Editing a Nanobody Against a Corynebacterium RapZ C-Terminal Domain-Containing Protein

The target sequence, which may be one domain of the full protein: MITIISIGKKYDQPQPCDIHLDATEWPTPPPGHRKADGRHPAIQTSVLTRNPIIFEHLLLTAQFAQRLAQEQDQVTVVIECSEGIHRSVAGAEALLAYVTELGEEATVFHRDLGRRSA

The starting binder, a nanobody of 122 residues: QVQLQESGGGLVQAGGSLRLSCAASGNIDNIITMGWYRQAPGKEREFVASILTSGGPRYADSVKGRFTISRDNAKNTVYLQMNSLKPEDTAVYYCAVLKRLRGESSSVKRYWGQGTQVTVSS

Folding the sequences together gives this model.
Amino acid sequence: MITIISIGKKYDQPQPCDIHLDATEWPTPPPGHRKADGRHPAIQTSVLTRNPIIFEHLLLTAQFAQRLAQEQDQVTVVIECSEGIHRSVAGAEALLAYVTELGEEATVFHRDLGRRSA
Amino acid sequence: QVQLQESGGGLVQAGGSLRLSCAASGNIDNIITMGWYRQAPGKEREFVASILTSGGPRYADSVKGRFTISRDNAKNTVYLQMNSLKPEDTAVYYCAVLKRLRGESSSVKRYWGQGTQVTVSS
């Protein structure tokens, strides 16, 4: 079982995890899109496609998580950006897709989506 | 539910090219990937290529550099351009989509097309 958790540095510290991915330097979505969150396809596209290394990084992370899942029953992956709304959420959704296609059972939890400022 | 319509299979000589298409219709909400698997007679179904809705193509090692996956989001259609075909590529090719199911803990389900035969002769 692979558990993927998106978080914001703005809030609580990362929980203990096997793999930590820092998405803080990833491209931010344009100002006109920021009312949506990283589950929205337009946000995912704007964040994930502007630097081709991001998809490669996510796929390598998924493969490492799969390898760890052969050694232990639970694998926890934390992905982090500044606010935990856009970049880390978009990355976690892509990571869920990749680990599932690799044949692993996985869940995703977006820790800080409900904590967005009004 | 989601419906998948494949096309573009056929018979081709080694070194030739084919282009597969798969159009998704019906319940297309929450599709996260579209892609292709293949199954040769007497073998298990194997991954060929996939692409997320957001981009990020992924390939099996045996097809890298020869096959290219692409997606037309407006048509909910995925394409597989197969170049430099080899007899080993002979298989039934299945379109696959991965959809996120509703719920607090997200789970995913894979859906399959009917398959299209690709035969590569020497």

The site on this RapZ C-terminal domain-containing protein is largely helical, and includes a helix bearing Glu93, Leu96, Ala97, Tyr98, Thr100 and Glu101. All three binding loops of the nanobody meet this helix. CDR2 also reaches the target's Gln44 and Leu59, while CDR3 lies near a target strand running from Ala106 to His110. Numbering is sequential along each chain and follows no antibody scheme.

All structures and binding outcomes here come from computation, not experiment. Each round edits the best design so far, called the incumbent.

The first round makes S54E in CDR2, where Ser54 rests against the target's Gln44. With this edit, binding is expected to decrease sharply relative to the incumbent. The variant cannot be placed on the target with confidence, so there are no new contacts to examine. A long, charged side chain may fit poorly where a small, neutral one sat.

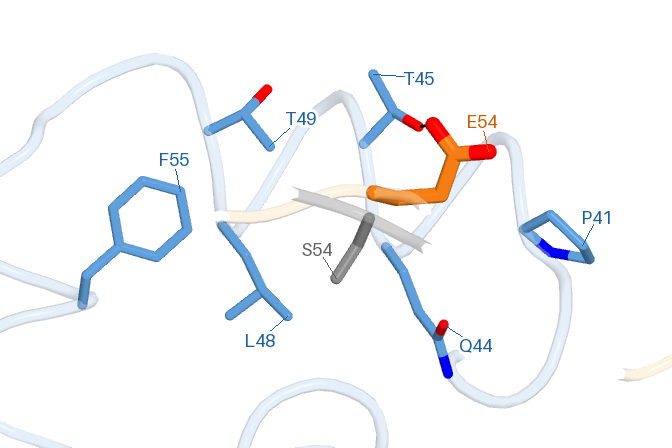
S54E near target Gln44, Thr45 and Phe55, with the old side chain in gray, the new one in orange and target residues in blue. Only one of the repeated predictions is pictured each time, with dashes for its possible hydrogen bonds; some don't hold up in repeat predictions, and the text doesn't count them.

Next comes G56F/R110D. The backbone of Gly56 in CDR2 hydrogen-bonds to target Tyr98, and Arg110 in CDR3 to the backbone of target Thr100. Introduced into this binder, the pair is a large predicted setback, and no reliable binding geometry emerges. The ring may crowd the loop, and aspartate cannot donate arginine's hydrogen bond, but the two effects are not separated.

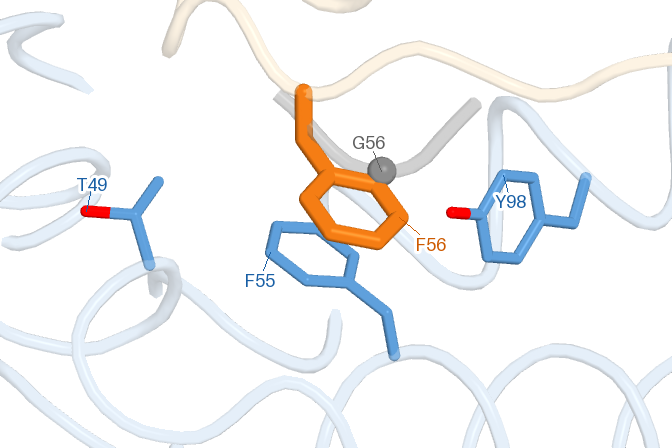
G56F beside target Thr49, Phe55 and Tyr98.

L52W/R110Y again replaces Arg110, together with CDR2's Leu52, which lies against target Ala94, Ala97 and Tyr98. The likely effect is that modelled binding gets much weaker. Again the complex has no convincing arrangement. Tryptophan may be too bulky for the helix face, although losing the arginine could be enough by itself.

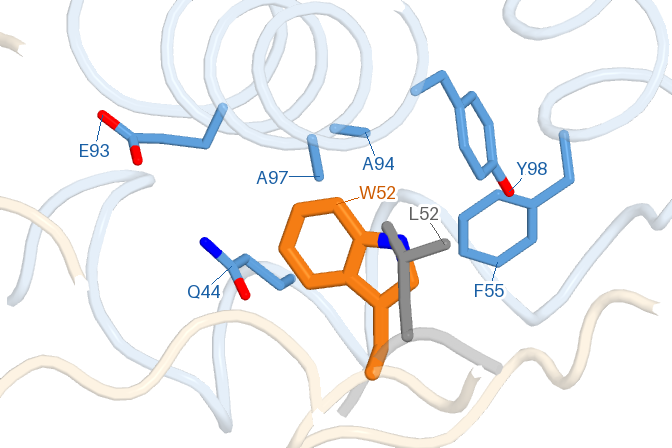
L52W among target Phe55, Ala94, Ala97 and Tyr98.

R100H changes the CDR3 arginine that forms a salt bridge with target Glu93. The edit has essentially no effect on predicted binding, and the incumbent stays. His100 hydrogen-bonds to Glu93 and rests against it, which suggests that another polar contact can stand in for the salt bridge.

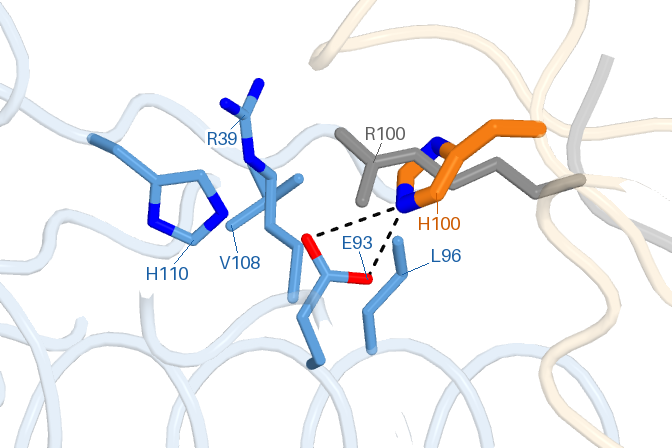
R100H with target Arg39, Glu93 and Leu96.

R110N alters only the arginine that bonds to the backbone of target Thr100. Relative to the incumbent, it greatly weakens the computed association. Asn110 makes no lasting contact with the target, and new packing elsewhere does not compensate. Asparagine can donate hydrogen bonds but is probably too short to reach. Loss of this bond may also have contributed to the aspartate and tyrosine results.

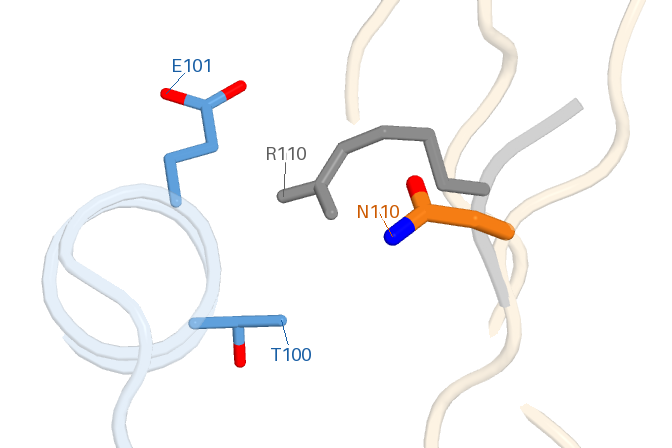
R110N with target Thr100 and Glu101.

L52V shortens the leucine that contacts target Ala94, Ala97 and Tyr98. With the incumbent as the baseline, it lowers predicted affinity severely, leaving no dependable model of the complex. Valine is also hydrophobic, but it branches closer to the backbone and reaches less far. The position therefore seems to need leucine's shape as well as its nonpolar character.

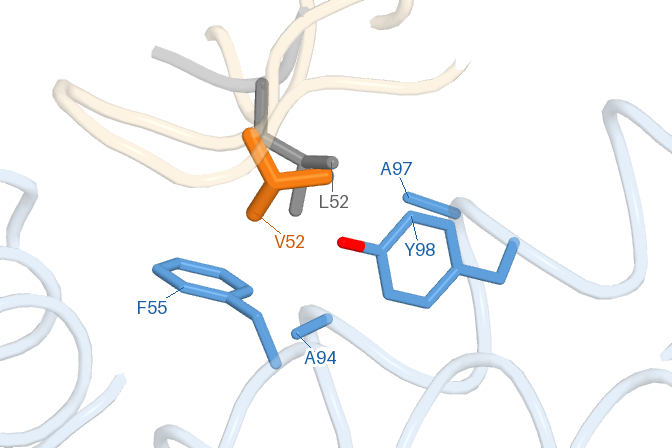
L52V facing target Phe55, Ala94, Ala97 and Tyr98.

In G55P/S105G, CDR2's Gly55 only grazes target Phe55, and CDR3's Ser105 has no consistent partner. Binding of this variant is expected to fall far below that of the incumbent, and its placement is uncertain. The sparse original contacts do not explain the loss. Proline restricts a backbone and glycine loosens it, so either edit might disturb a loop's shape.

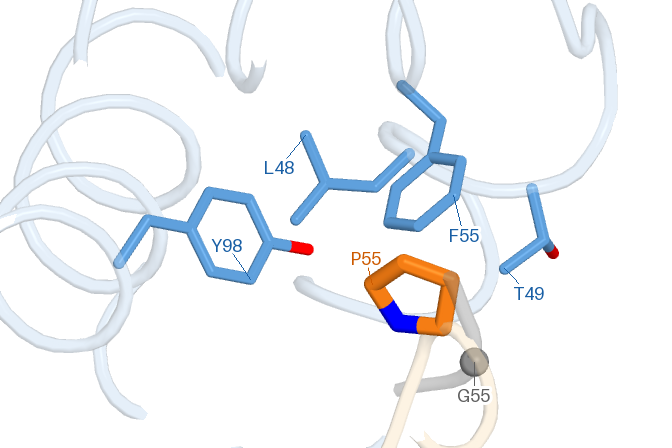
G55P near target Leu48, Thr49, Phe55 and Tyr98.

V108A trims the binder's Val108, a CDR3 residue that sits against target Leu96 and Thr100. In this binder, the edit is a predicted improvement, and it is carried forward. Ala108 keeps both contacts. Elsewhere, binder Leu52 trades target Ala97 for Phe55, while binder Ser54 and Leu98 gain target Thr45 and Ala97, respectively. The smaller side chain may let the loops settle more comfortably, though the two leucines also shift this way in variants that bring no gain.

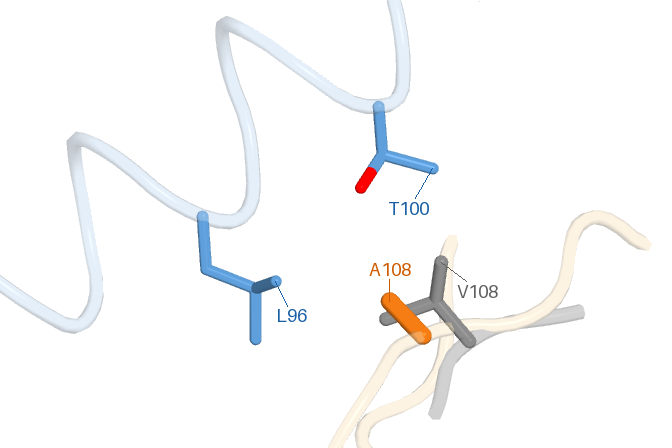
V108A against target Leu96 and Thr100.

The next round makes L98V in CDR3, where Leu98 now touches target Ala97 and Thr100. The expected effect is stronger binding, and the variant becomes the incumbent. Val98 keeps only Thr100, and the binder gives up some packing against target Thr45, Glu93 and Ala94. However, Tyr37 of the nanobody framework gains a hydrogen bond to the backbone of target Glu101. Removing bulk plausibly lets the framework approach that end of the helix.

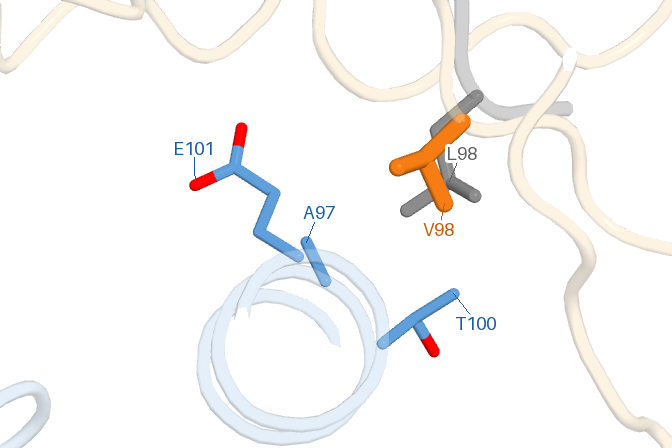
L98V beside target Ala97, Thr100 and Glu101.

I32F puts an aromatic ring in CDR1, where Ile32 contacts target Ala97. It weakens predicted binding and is dropped. Phe32 touches both Leu96 and Ala97 of the target, while binder Arg58 loses its packing with target Tyr98. The contacts give no clear cause, but accommodating a rigid ring may shift the rest of the interface unfavorably.

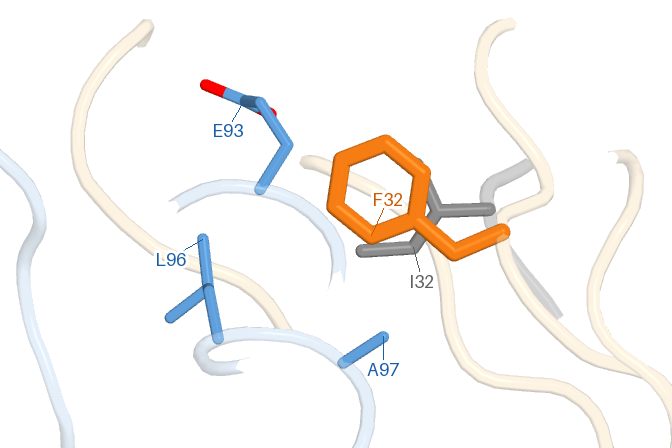
I32F with target Glu93, Leu96 and Ala97.

S106R changes a CDR3 serine whose backbone hydrogen-bonds to the backbone of the target's Val108. Compared with the incumbent, the modelled association is essentially unaltered, so the edit is not kept. Arg106 preserves the bond and adds packing along target Thr107, Val108 and Phe109. The backbone pairing probably matters more here than the side chain.

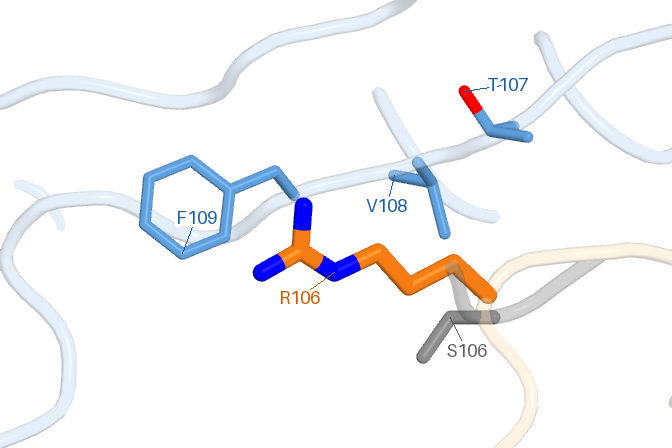
S106R along target Thr107, Val108 and Phe109.

T33I/S106A edits that same serine along with CDR1's Thr33, which touches and hydrogen-bonds to target Glu101. Against the incumbent, the pair raises predicted affinity, and both edits are carried forward. Ile33 gives up the hydrogen bond but lies against target Ala97, Tyr98 and Glu101, while the binder's Ala106 retains the backbone pairing. Broader nonpolar coverage of the helix is a plausible reason, especially as Glu101 has other polar partners, but neither edit is tested alone.

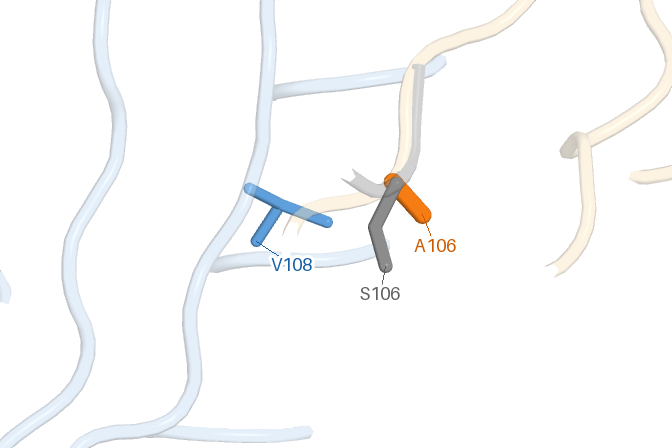
S106A next to target Val108.

I32Q returns to the isoleucine over target Ala97. With glutamine there, binding is expected to stay level with the incumbent, which is retained. Gln32 still touches Ala97 and adds hydrogen bonds to the side chain and backbone of target Glu93. These may only repay the cost of taking an amide out of water. A flexible chain seems easier to accommodate here than phenylalanine's ring.

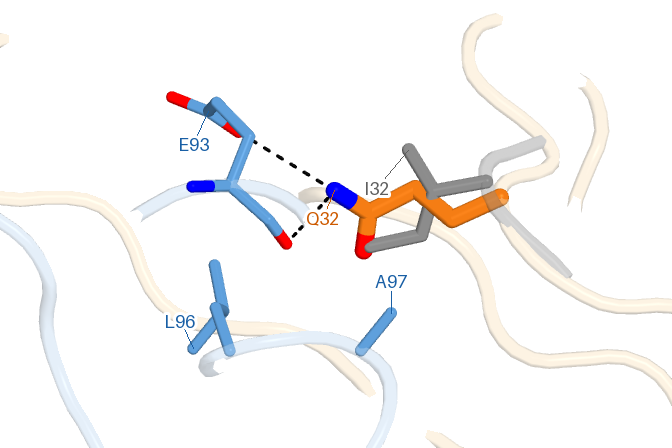
I32Q with target Glu93, Leu96 and Ala97.

S107T adds a methyl group to a CDR3 serine that brushes target Leu96, Ala106 and Thr107. Introduced into this binder, it is neutral for predicted binding and is set aside. The new threonine hydrogen-bonds to the backbone of target Ala106, but binder Ser54 loses a backbone hydrogen bond to target Thr45. The gain and loss may cancel.

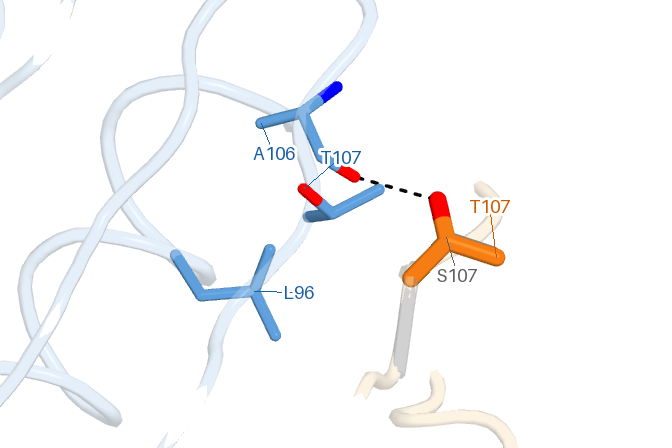
S107T near target Leu96, Ala106 and Thr107.

E104I replaces a CDR3 glutamate that leans on target Phe109. The likely effect is that computed binding gets neither stronger nor weaker, and Glu104 stays. Ile104 contacts target Leu113 and pairs its backbone with that of target His110, while the backbone of binder Gly103 bonds to target Arg39. This part of the loop appears to have alternative arrangements of similar worth.

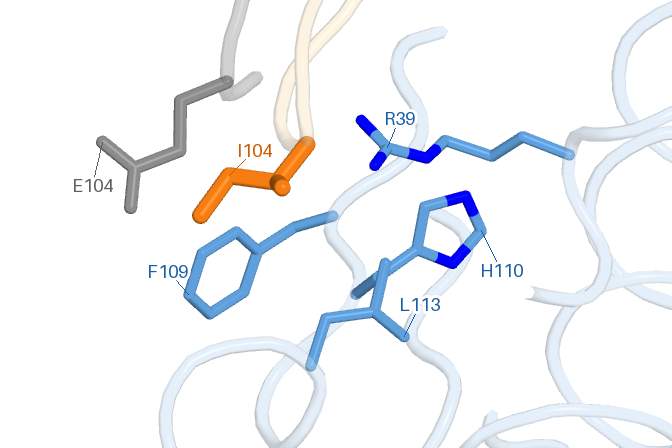
E104I among target Arg39, Phe109, His110 and Leu113.

G56I/P57T changes two neighbors in CDR2. Gly56 now makes only glancing contact with target Phe55 and Tyr98, and Pro57 has no stable contact. The pair greatly weakens predicted binding. Ile56 nestles against target Leu48, Thr49 and Phe55, and Thr57 skims Phe55, but binder Leu52 loses its contact with that ring. Despite the added packing, replacing both a glycine and a proline may distort the loop that positions Leu52.

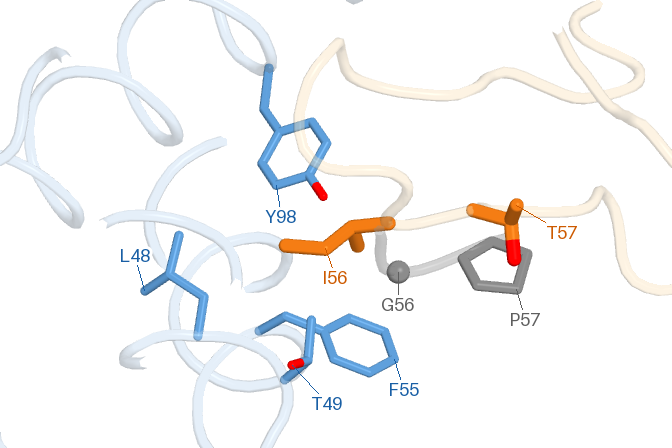
G56I/P57T beside target Leu48, Thr49, Phe55 and Tyr98.

In S50G/R110V, both original residues hydrogen-bond to target Glu101: CDR2's Ser50 to its side chain, and Arg110, in this incumbent, to its backbone. Relative to the incumbent, the pair weakens the modelled association drastically. No trustworthy bound structure results. Neither new residue has a side chain able to make those bonds, which fits the earlier Arg110 results but leaves the share of Ser50 unknown.

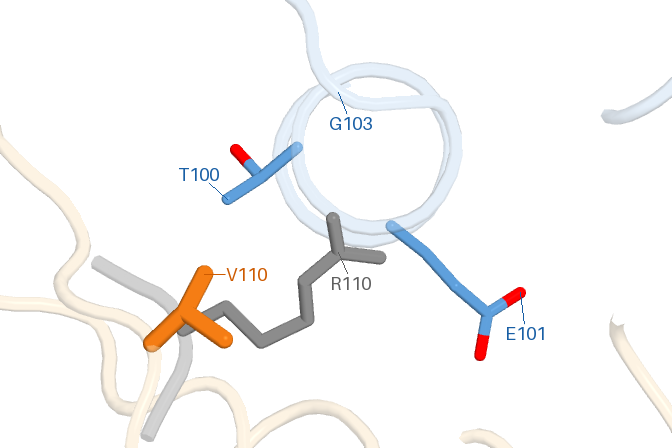
R110V, laid onto the earlier design's pose, with target Thr100, Glu101 and Gly103.

S54R revisits the serine that touches target Gln44 and bonds through its backbone to target Thr45. With the incumbent as the baseline, it lowers expected affinity. Arg54 contacts target Pro41 and Gln44, but the backbone bond is gone and binder Leu52 parts from target Phe55. Since glutamate also fares poorly here, size is a likelier problem than the sign of the charge.

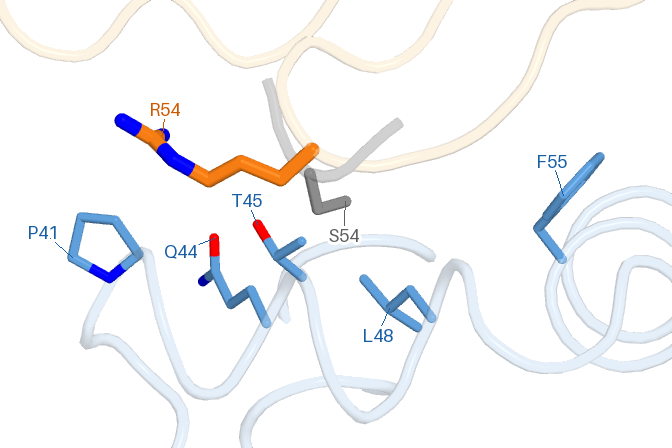
S54R near target Pro41, Gln44, Thr45 and Phe55.

The best design overall carries T33I/L98V/S106A/V108A. It is predicted to bind far better than the starting nanobody, and its interface is modelled with confidence.

Its sequence: QVQLQESGGGLVQAGGSLRLSCAASGNIDNIIIMGWYRQAPGKEREFVASILTSGGPRYADSVKGRFTISRDNAKNTVYLQMNSLKPEDTAVYYCAVVKRLRGESASAKRYWGQGTQVTVSS

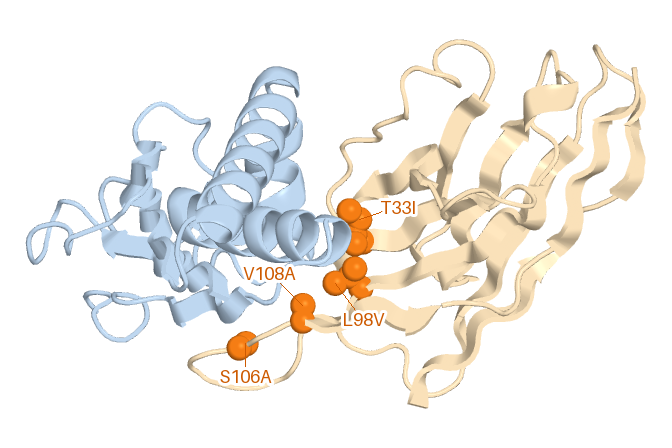
The final complex, with the target in pale blue, the binder in pale orange and the side chains of T33I/L98V/S106A/V108A as orange spheres.

For this target, the predictions favor well-fitted nonpolar side chains over the helix from Glu93 to Glu101. The binder's Val98 and Ala108 suit target Thr100 better than their larger predecessors, while Leu52 seems to need its full reach toward target Phe55 and Tyr98. Binder Ile32 and Ile33 cover target Ala97, although the gain with Ile33 is seen only alongside S106A.

They also favor polar partners around target Glu101, with binder Ser50 and Arg58 at its side chain and Tyr37 and Arg110 at its backbone. Arg110 has the strongest support, as every variant lacking it fares much worse. Binder position 100 accepts arginine or histidine opposite target Glu93, and positions 104, 106 and 107, along the target strand, tolerate the single edits tried without benefiting.

The changes to avoid in the binder are long, charged side chains at position 54, phenylalanine at 32, and replacement of Leu52 or Arg110. The glycines and proline at 55 to 57 are probably best left alone too, though that evidence comes only from paired edits. Extra contacts by themselves are a poor guide to predicted affinity at this site.